The target was an SGF29 C-terminal domain-containing protein from Ochrophyta, possibly just one domain of it.

Target sequence: MPLPPSPTPPPHLSAGDQVAIMLSPTSPTEWILAKVLSYNPDLQMYRIADEDPDLPNKTYNLPTPQVHLLNLAPHQIQKNDLIHAVYPDTTSFYSAKVICMRKVGGGNVVYVHFKDDQDEMGVTHEKPVLLKHVKKM

Starting nanobody: QVQLQESGGGLVQAGGSLRLSCAASGTISNIFFTGWYRQAPGKERELVAGIFSDGSAVYADSVKSRFTISRDNAKNTVYLQMNSLKPEDTAVYYCAAVKNPASFKGYWGQGTQVTVSS

In silico complex, binder last:
């Protein structure tokens, strides 16, 4: 008996597209920024490259529940939203609260307060993150 | 070569339960991932749940908390316990195994029908 027809690849995913991936399906769940290498539509599994420059050859084979599209539109983000975003100069997602969003240099930049990001004076400074590096919780 | 045989499908009332089995035969050492997939008429095939060689499991959001995937290594069998079934769960359920992740080759069963009546 032949296999049923495979669905077409999900929209917005191509080799080179950035995604959030779940490092482990067990607790605690952590998300990191990664890049799609390929997608197998029959198995609904992605081959993924880690974007950490210290791990240049690290790849993963992840089923779709461990891969989250980074495709938020500007109208889907509001002040005080609780989100996950890539901390500046890292490839890891952390909890944050949206302060505002501005269009800068042709792209959307979200200004956030990251959880537990107070300086030694107890002040939490706004951090800029790209909208394409934000996922909802 | 790995051969998979699904069983346990059938007709059940909404709110009921079924347990699907995926028995493996042939050369089955070092299975990286075994997944349950479903396809309803006119819809795209959907990964429902999967279990990795280390026993960790993933679930589609639509079945999380209602379905549980497990494995019995002595019987070379992967199970899908489906509780609180809804008419939307009606589909042909397929199991698939990935032996070598580098090649992305899947070994598929023939499918078992699950029908949930309201």
């Amino acid at each position: 008996m032949p296999l049923p027809p495979s669905p077409t690849p999900p929209p917005h995913l191509s080799a080179g597209d950035q995604v959030a991936i779940m490092l482990s399906p067990t607790s605690p769940t952590e998300w990191i920024l990664a890049k799609v290498l390929s997608y197998n539509p029959d198995l609904q599994m992605y081959r993924i490259a880690d974007e950490d420059p210290d791990l240049p050859n690290k790849t993963y084979n992840l089923p779709t529940p461990q891969v989250h599209l980074l495709n938020l539109a500007p109208h889907q983000i509001q002040k005080n939203d609780l989100i996950h975003a890539v901390y500046p100069d890292t490839t890891s997602f952390y909890s944050a609260k949206v302060i505002c969003m501005r269009k800068v240099g042709g792209g959307n930049v979200v200004y956030v307060h990251f959880k537990d990001d107070q300086d030694e004076m107890g002040v939490t400074h706004e951090k800029p993150v790209l909208l394409k590096h934000v996922k909802k919780m | 070569q790995v051969q998979l045989q699904e069983s346990g499908g059938g007709l059940v009332q909404a709110g009921g339960s079924l347990r699907l089995s995926c028995a493996a035969s042939g050369t089955i050492s070092n299975i990286f991932f075994t997944g349950w997939y479903r396809q309803a008429p006119g819809k795209e095939r959907e990964l429902v749940a999967g279990i990795f060689s280390d026993g960790s499991a993933v679930y589609a959001d639509s079945v999380k908390s209602r379905f549980t995937i497990s494995r019995d290594n002595a019987k070379n069998t992967v199970y899908l316990q489906m509780n609180s079934l809804k008419p939307e769960d009606t589909a042909v359920y397929y199991c698939a195994a990935v032996k070598n992740p580098a090649s992305f080759k899947g070994y598929w069963g023939q499918g078992t029908q699950v029908t949930v009546s309201s």

The site combined target strand residues, including N40, M45, N61 and P63, with loop residues such as P25, D42, L43 and Q66. Numbering ran sequentially along each chain rather than by an antibody scheme. Every structure and effect described here came from computational prediction, not measurement. The starting nanobody was the first reference.

## Mutant 1: F33K and F104I

Binder F33, in CDR1, lay against target M45 and P63, while F104, in CDR3, touched target N40, M45, Y46, R47 and N61. Together, F33K and F104I made predicted binding far weaker. No reliable complex emerged. A charge beside nonpolar residues may have been costly, but neither mutation was tested alone.

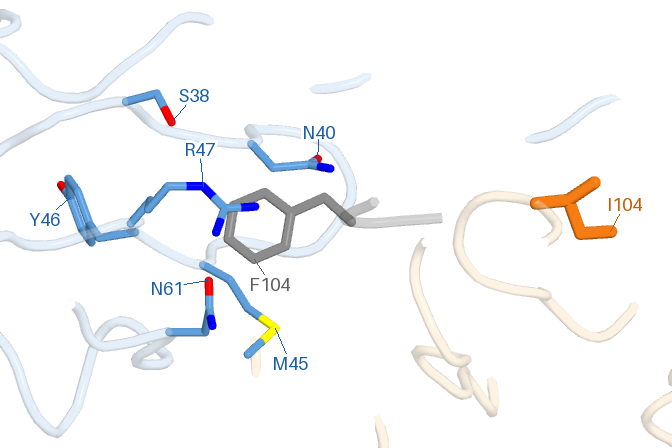
F104I on the earlier pose, with the old side chain gray, the new one orange and target residues, including N40, M45 and N61, blue. Here and below, any dashes link polar atoms that lie close in one sampled model; a bond that most other predictions lack is treated as absent in the text.

## Mutant 2: A57F and G106Y

Binder A57 (CDR2) grazed target P25, and G106 (CDR3) grazed target L43. For A57F with G106Y, predicted binding was far lower. The nanobody could not be placed with confidence, perhaps because one or both rings lacked room.

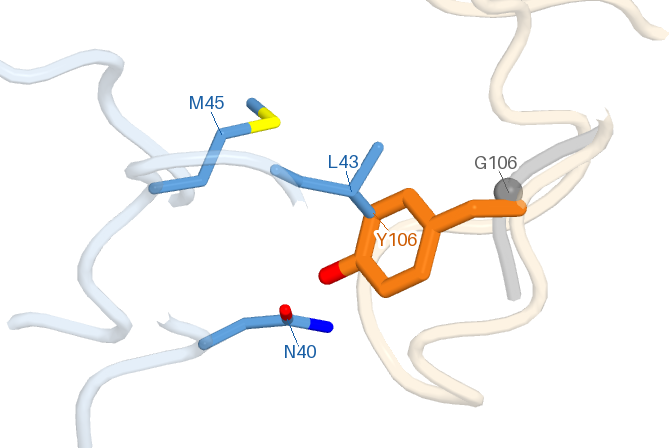
G106Y on the earlier pose, beside target N40, L43 and M45.

## Mutant 3: V58I

Binder V58 (CDR2) sat among target P25, P63, P65 and Q66. V58I was a predicted regression from the reference. Isoleucine kept the same partners, while elsewhere some contacts formed and binder P101 left target N61. These shifts offered no clear explanation.

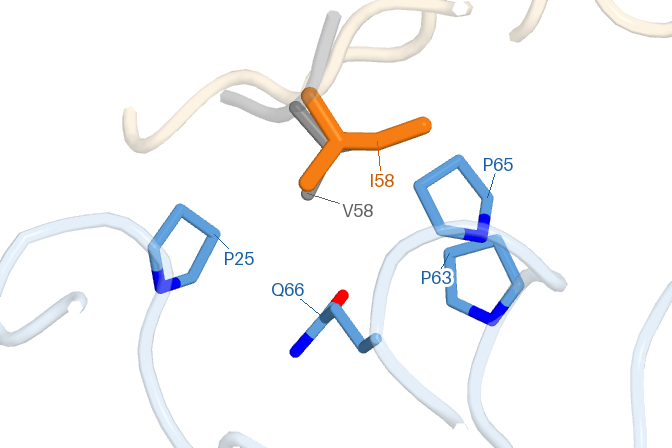
V58I among target P25, P63, P65 and Q66.

## Mutant 4: A57M and A96V

Binder A57 and A96 (CDR3) only brushed target P25 and L43, respectively. A57M with A96V made modelled binding much weaker. No dependable pose remained to inspect, though crowding by either larger side chain was plausible.

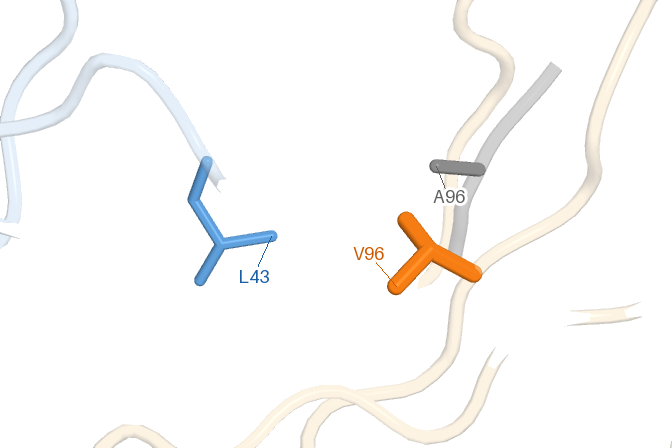
A96V near target L43.

## Mutant 5: G106D

Binder G106 had only marginal contact with target L43. For G106D, computed binding was far lower. The pose became uncertain. This single mutation suggested that the position needed glycine's small size or backbone freedom, and repulsion from target D42 may have added to the cost.

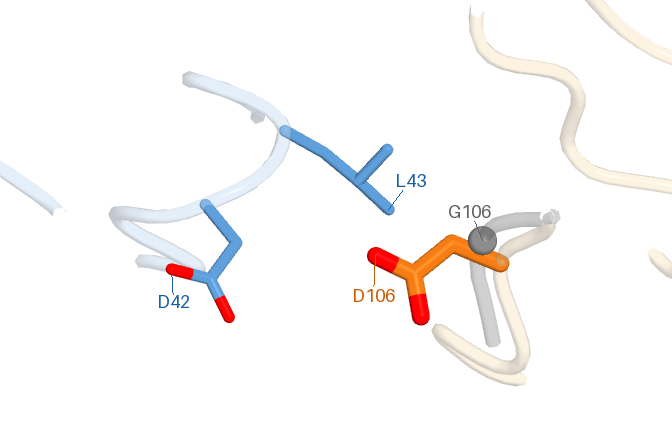
G106D on the earlier pose, beside target D42 and L43.

## Mutant 6: F32W

Binder F32 (CDR1) rested on target N61. F32W improved predicted binding, and this mutant became the reference. Tryptophan reached target M45 as well as N61. Binder P101 gained a backbone hydrogen bond to target N61, while binder F104 lost target Y46. The larger ring probably covered the strand surface more fully.

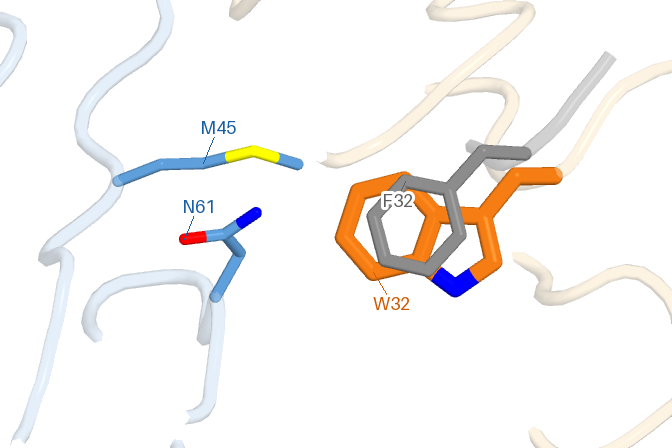
F32W with target M45 and N61.

## Mutant 7: F52Y

In the reference, binder F52 (CDR2) lay against target P25 and P63. F52Y made little difference to predicted binding and was not kept. Tyrosine retained both contacts and hydrogen-bonded to target Q66, a gain perhaps offset by the cost of stripping water from these polar groups.

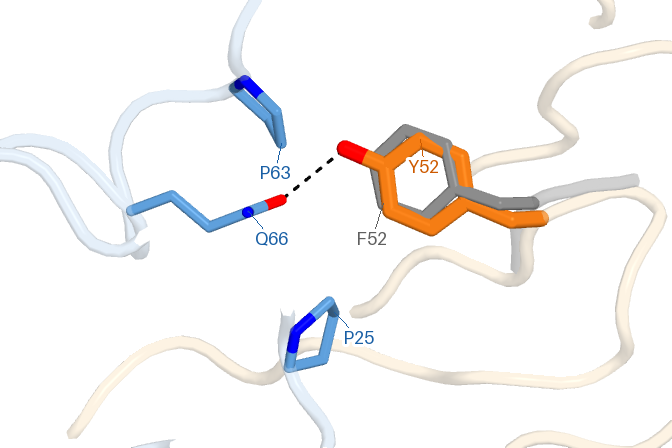
F52Y with target P25, P63 and Q66.

## Mutant 8: F52Y and F104L

Binder F52 touched target P25 and P63, and F104 spanned target N40, M45, R47 and N61. For F52Y with F104L, predicted binding was higher, and both entered the reference. Y52 added packing and a hydrogen bond with target Q66, while L104 kept only target M45 and N61. Since F52Y alone had changed little, F104L made the difference, at least alongside Y52. Leucine may have fitted more comfortably despite touching less.

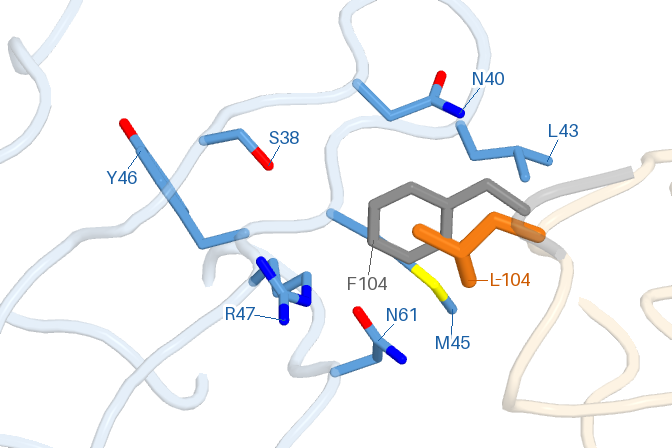
F104L with target residues including N40, M45, R47 and N61.

## Mutant 9: S56G and G106R

Binder S56 (CDR2) leaned on target P25, and G106 skimmed target L43. S56G with G106R fell far below the reference in predicted binding. G56 scarcely reached the target, whereas R106 met target L43 and formed a salt bridge with target D42. Losing glycine at 106 may have outweighed that attraction, although S56G could also have contributed.

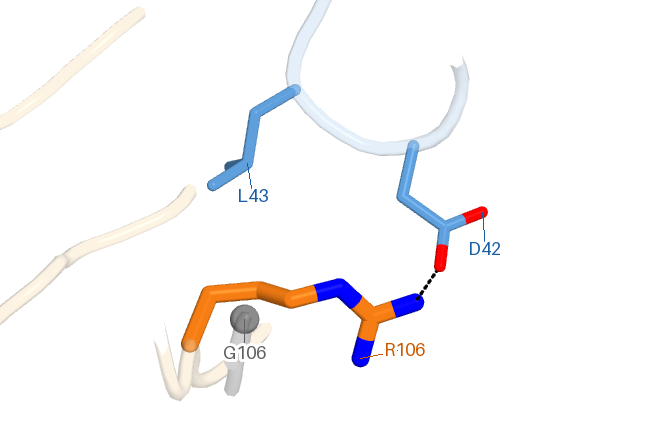
G106R beside target D42 and L43.

## Mutant 10: F33I and P101Y

Binder F33 covered target M45 and P63, and the backbone of P101 (CDR3) hydrogen-bonded to target N61. F33I with P101Y left expected binding about the same, so the reference stood. Y101 added packing against target Y60 and N61 and a hydrogen bond to the latter's backbone. However, I33 lost target P63, and binder L104 lost target M45. Gains and losses may have cancelled.

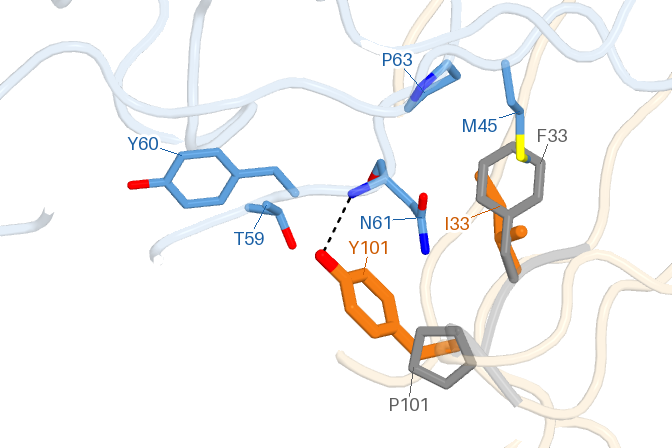
P101Y and F33I with target M45, Y60, N61 and P63.

## Mutant 11: Y52E and S56Y

Binder Y52 engaged target P25, P63 and Q66, and S56 touched target P25. For Y52E with S56Y, modelled binding was lower. E52 made only glancing contacts, and Y56 lay against target Q66 instead of P25. Removing the ring from the target prolines was a likely cause, though the pair did not isolate it.

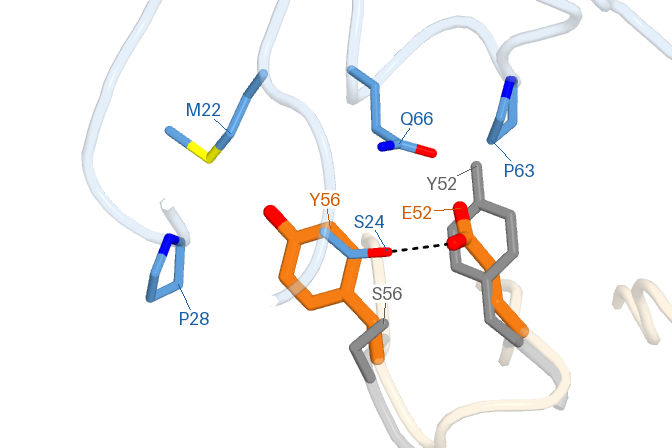
Y52E and S56Y near target S24, P63 and Q66, with the old binder laid onto the new pose.

## Mutant 12: A102D and S103D

Binder A102 and S103, both in CDR3, had no lasting contact with the target. A102D with S103D was a predicted improvement on the reference, and both were carried forward. D102 just reached target N61, D103 still had no steady partner, and binder framework residue Q110 picked up target M1. The contacts did not clearly explain the gain or show which aspartate mattered.

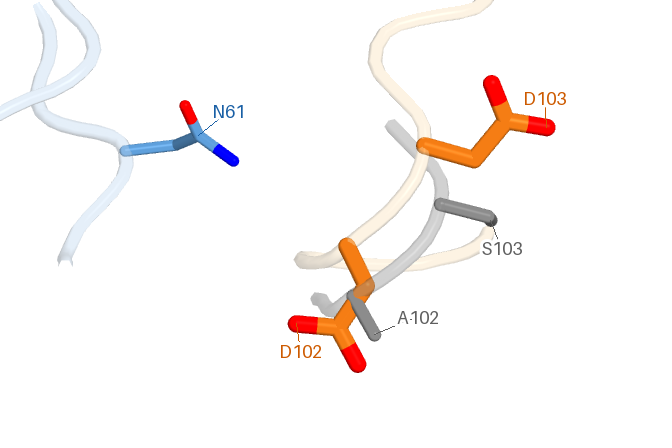
A102D and S103D near target N61.

## Mutant 13: Y52T

Binder Y52 lay across target P25 and P63 and hydrogen-bonded to target Q66. Y52T made predicted binding weaker. Threonine held none of these contacts. Aromatic rings stack well against proline, and the short side chain probably could not reach across the gap.

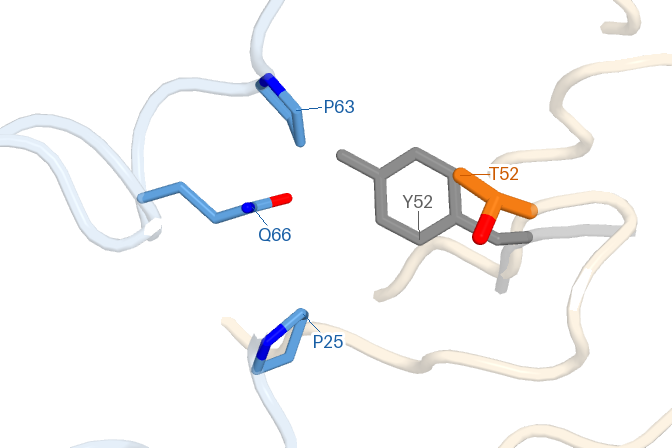
Y52T with target P25, P63 and Q66.

## Mutant 14: N30S

Binder N30 (CDR1) had no persistent partner on the target. For N30S, computed binding was steady, and the reference stayed. Serine found no partner either, which probably explained the tolerance, although binder L47 lost its packing against target Q44.

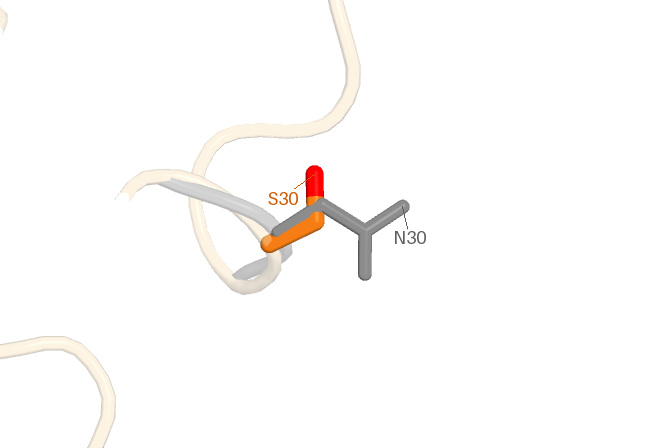
N30S, with no target residue close enough to draw.

## Mutant 15: F33W and Y59P

Binder F33 rested on target M45 and P63, while Y59 (CDR2) brushed target P65. F33W with Y59P roughly matched the reference in predicted binding and was not adopted. Both new residues kept the old contacts, suggesting that a larger ring at 33 had little more to cover.

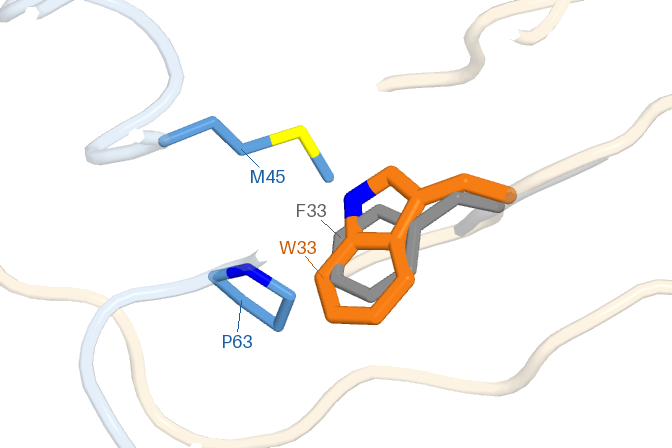
F33W with target M45 and P63.

## Mutant 16: F33R and G106L

Binder F33 met target M45 and P63, and G106 lay at the edge of target L43. F33R with G106L made expected binding far weaker. No trustworthy arrangement was found. Losing glycine could have sufficed, and a charge facing the nonpolar patch may have compounded it.

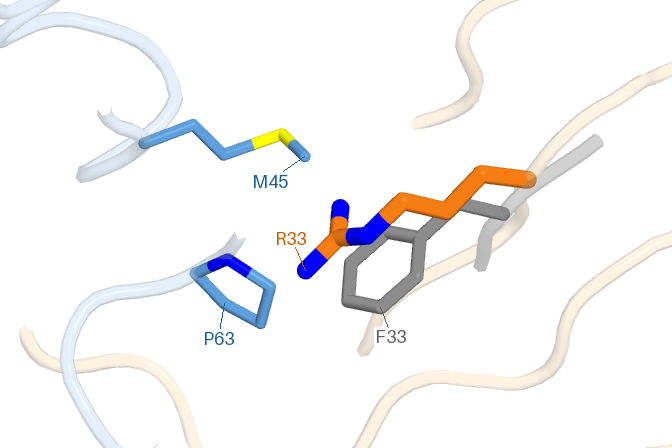
F33R with target M45 and P63.

## Mutant 17: Y59T and P101F

Binder Y59 lightly touched target P65, and P101 hydrogen-bonded to target N61. For Y59T with P101F, predicted binding held about level, and neither was kept. T59 remained peripheral and F101 preserved the hydrogen bond, presumably because it came from the backbone.

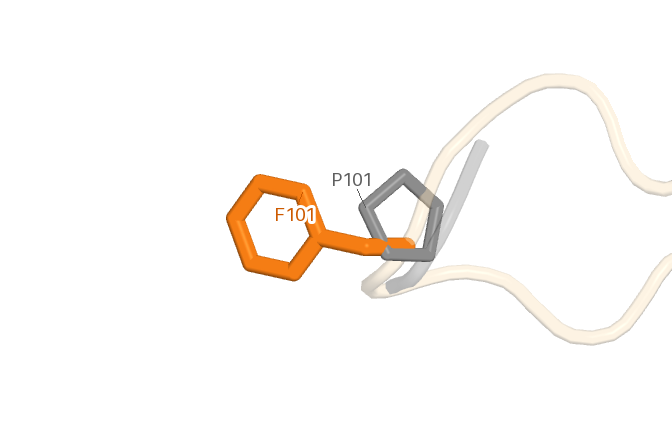
P101F, with no target residue close enough to draw.

## The final design

The best design was mutant 12, carrying F32W, F52Y, A102D, S103D and F104L. Its interface was confidently modelled, and its predicted binding was far stronger than at the start.

Final sequence: QVQLQESGGGLVQAGGSLRLSCAASGTISNIWFTGWYRQAPGKERELVAGIYSDGSAVYADSVKSRFTISRDNAKNTVYLQMNSLKPEDTAVYYCAAVKNPDDLKGYWGQGTQVTVSS

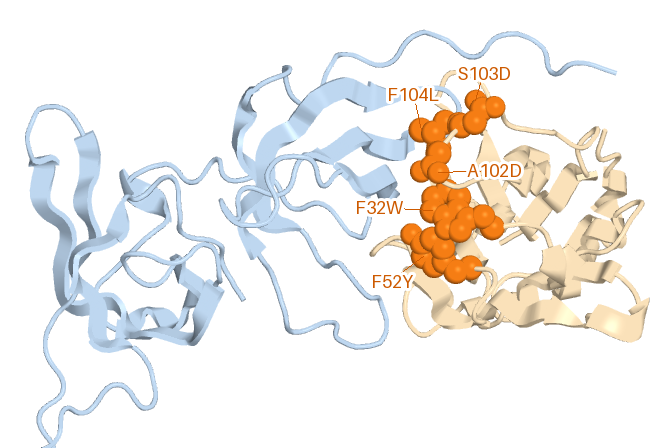
The final complex, with the target pale blue, the binder pale orange and side chains that differ from the start as orange spheres.

The predictions favored nonpolar cover for the target surface formed by M45, N61 and P63: tryptophan at binder position 32, a hydrophobic residue at 33 and leucine at 104. Around target P25 and Q66, they favored an aromatic ring at binder 52 and valine over isoleucine at 58. Aspartates at binder 102 and 103 helped as a pair, while 30, 59 and 101 tolerated the changes tried.

The unmutated framework also carried much of the modelled interface. Binder Y37 and W108 lay against target L43, binder R45 formed a salt bridge with target D42, and binder L47 met target Q44, P63 and P65.

The predictions argued most clearly against replacing binder G106, even with a residue that gained a salt bridge, and against removing the ring at 52. Positive charge at binder 33 and added bulk at 57 or 96 also looked unfavorable, though that evidence came only from paired mutations.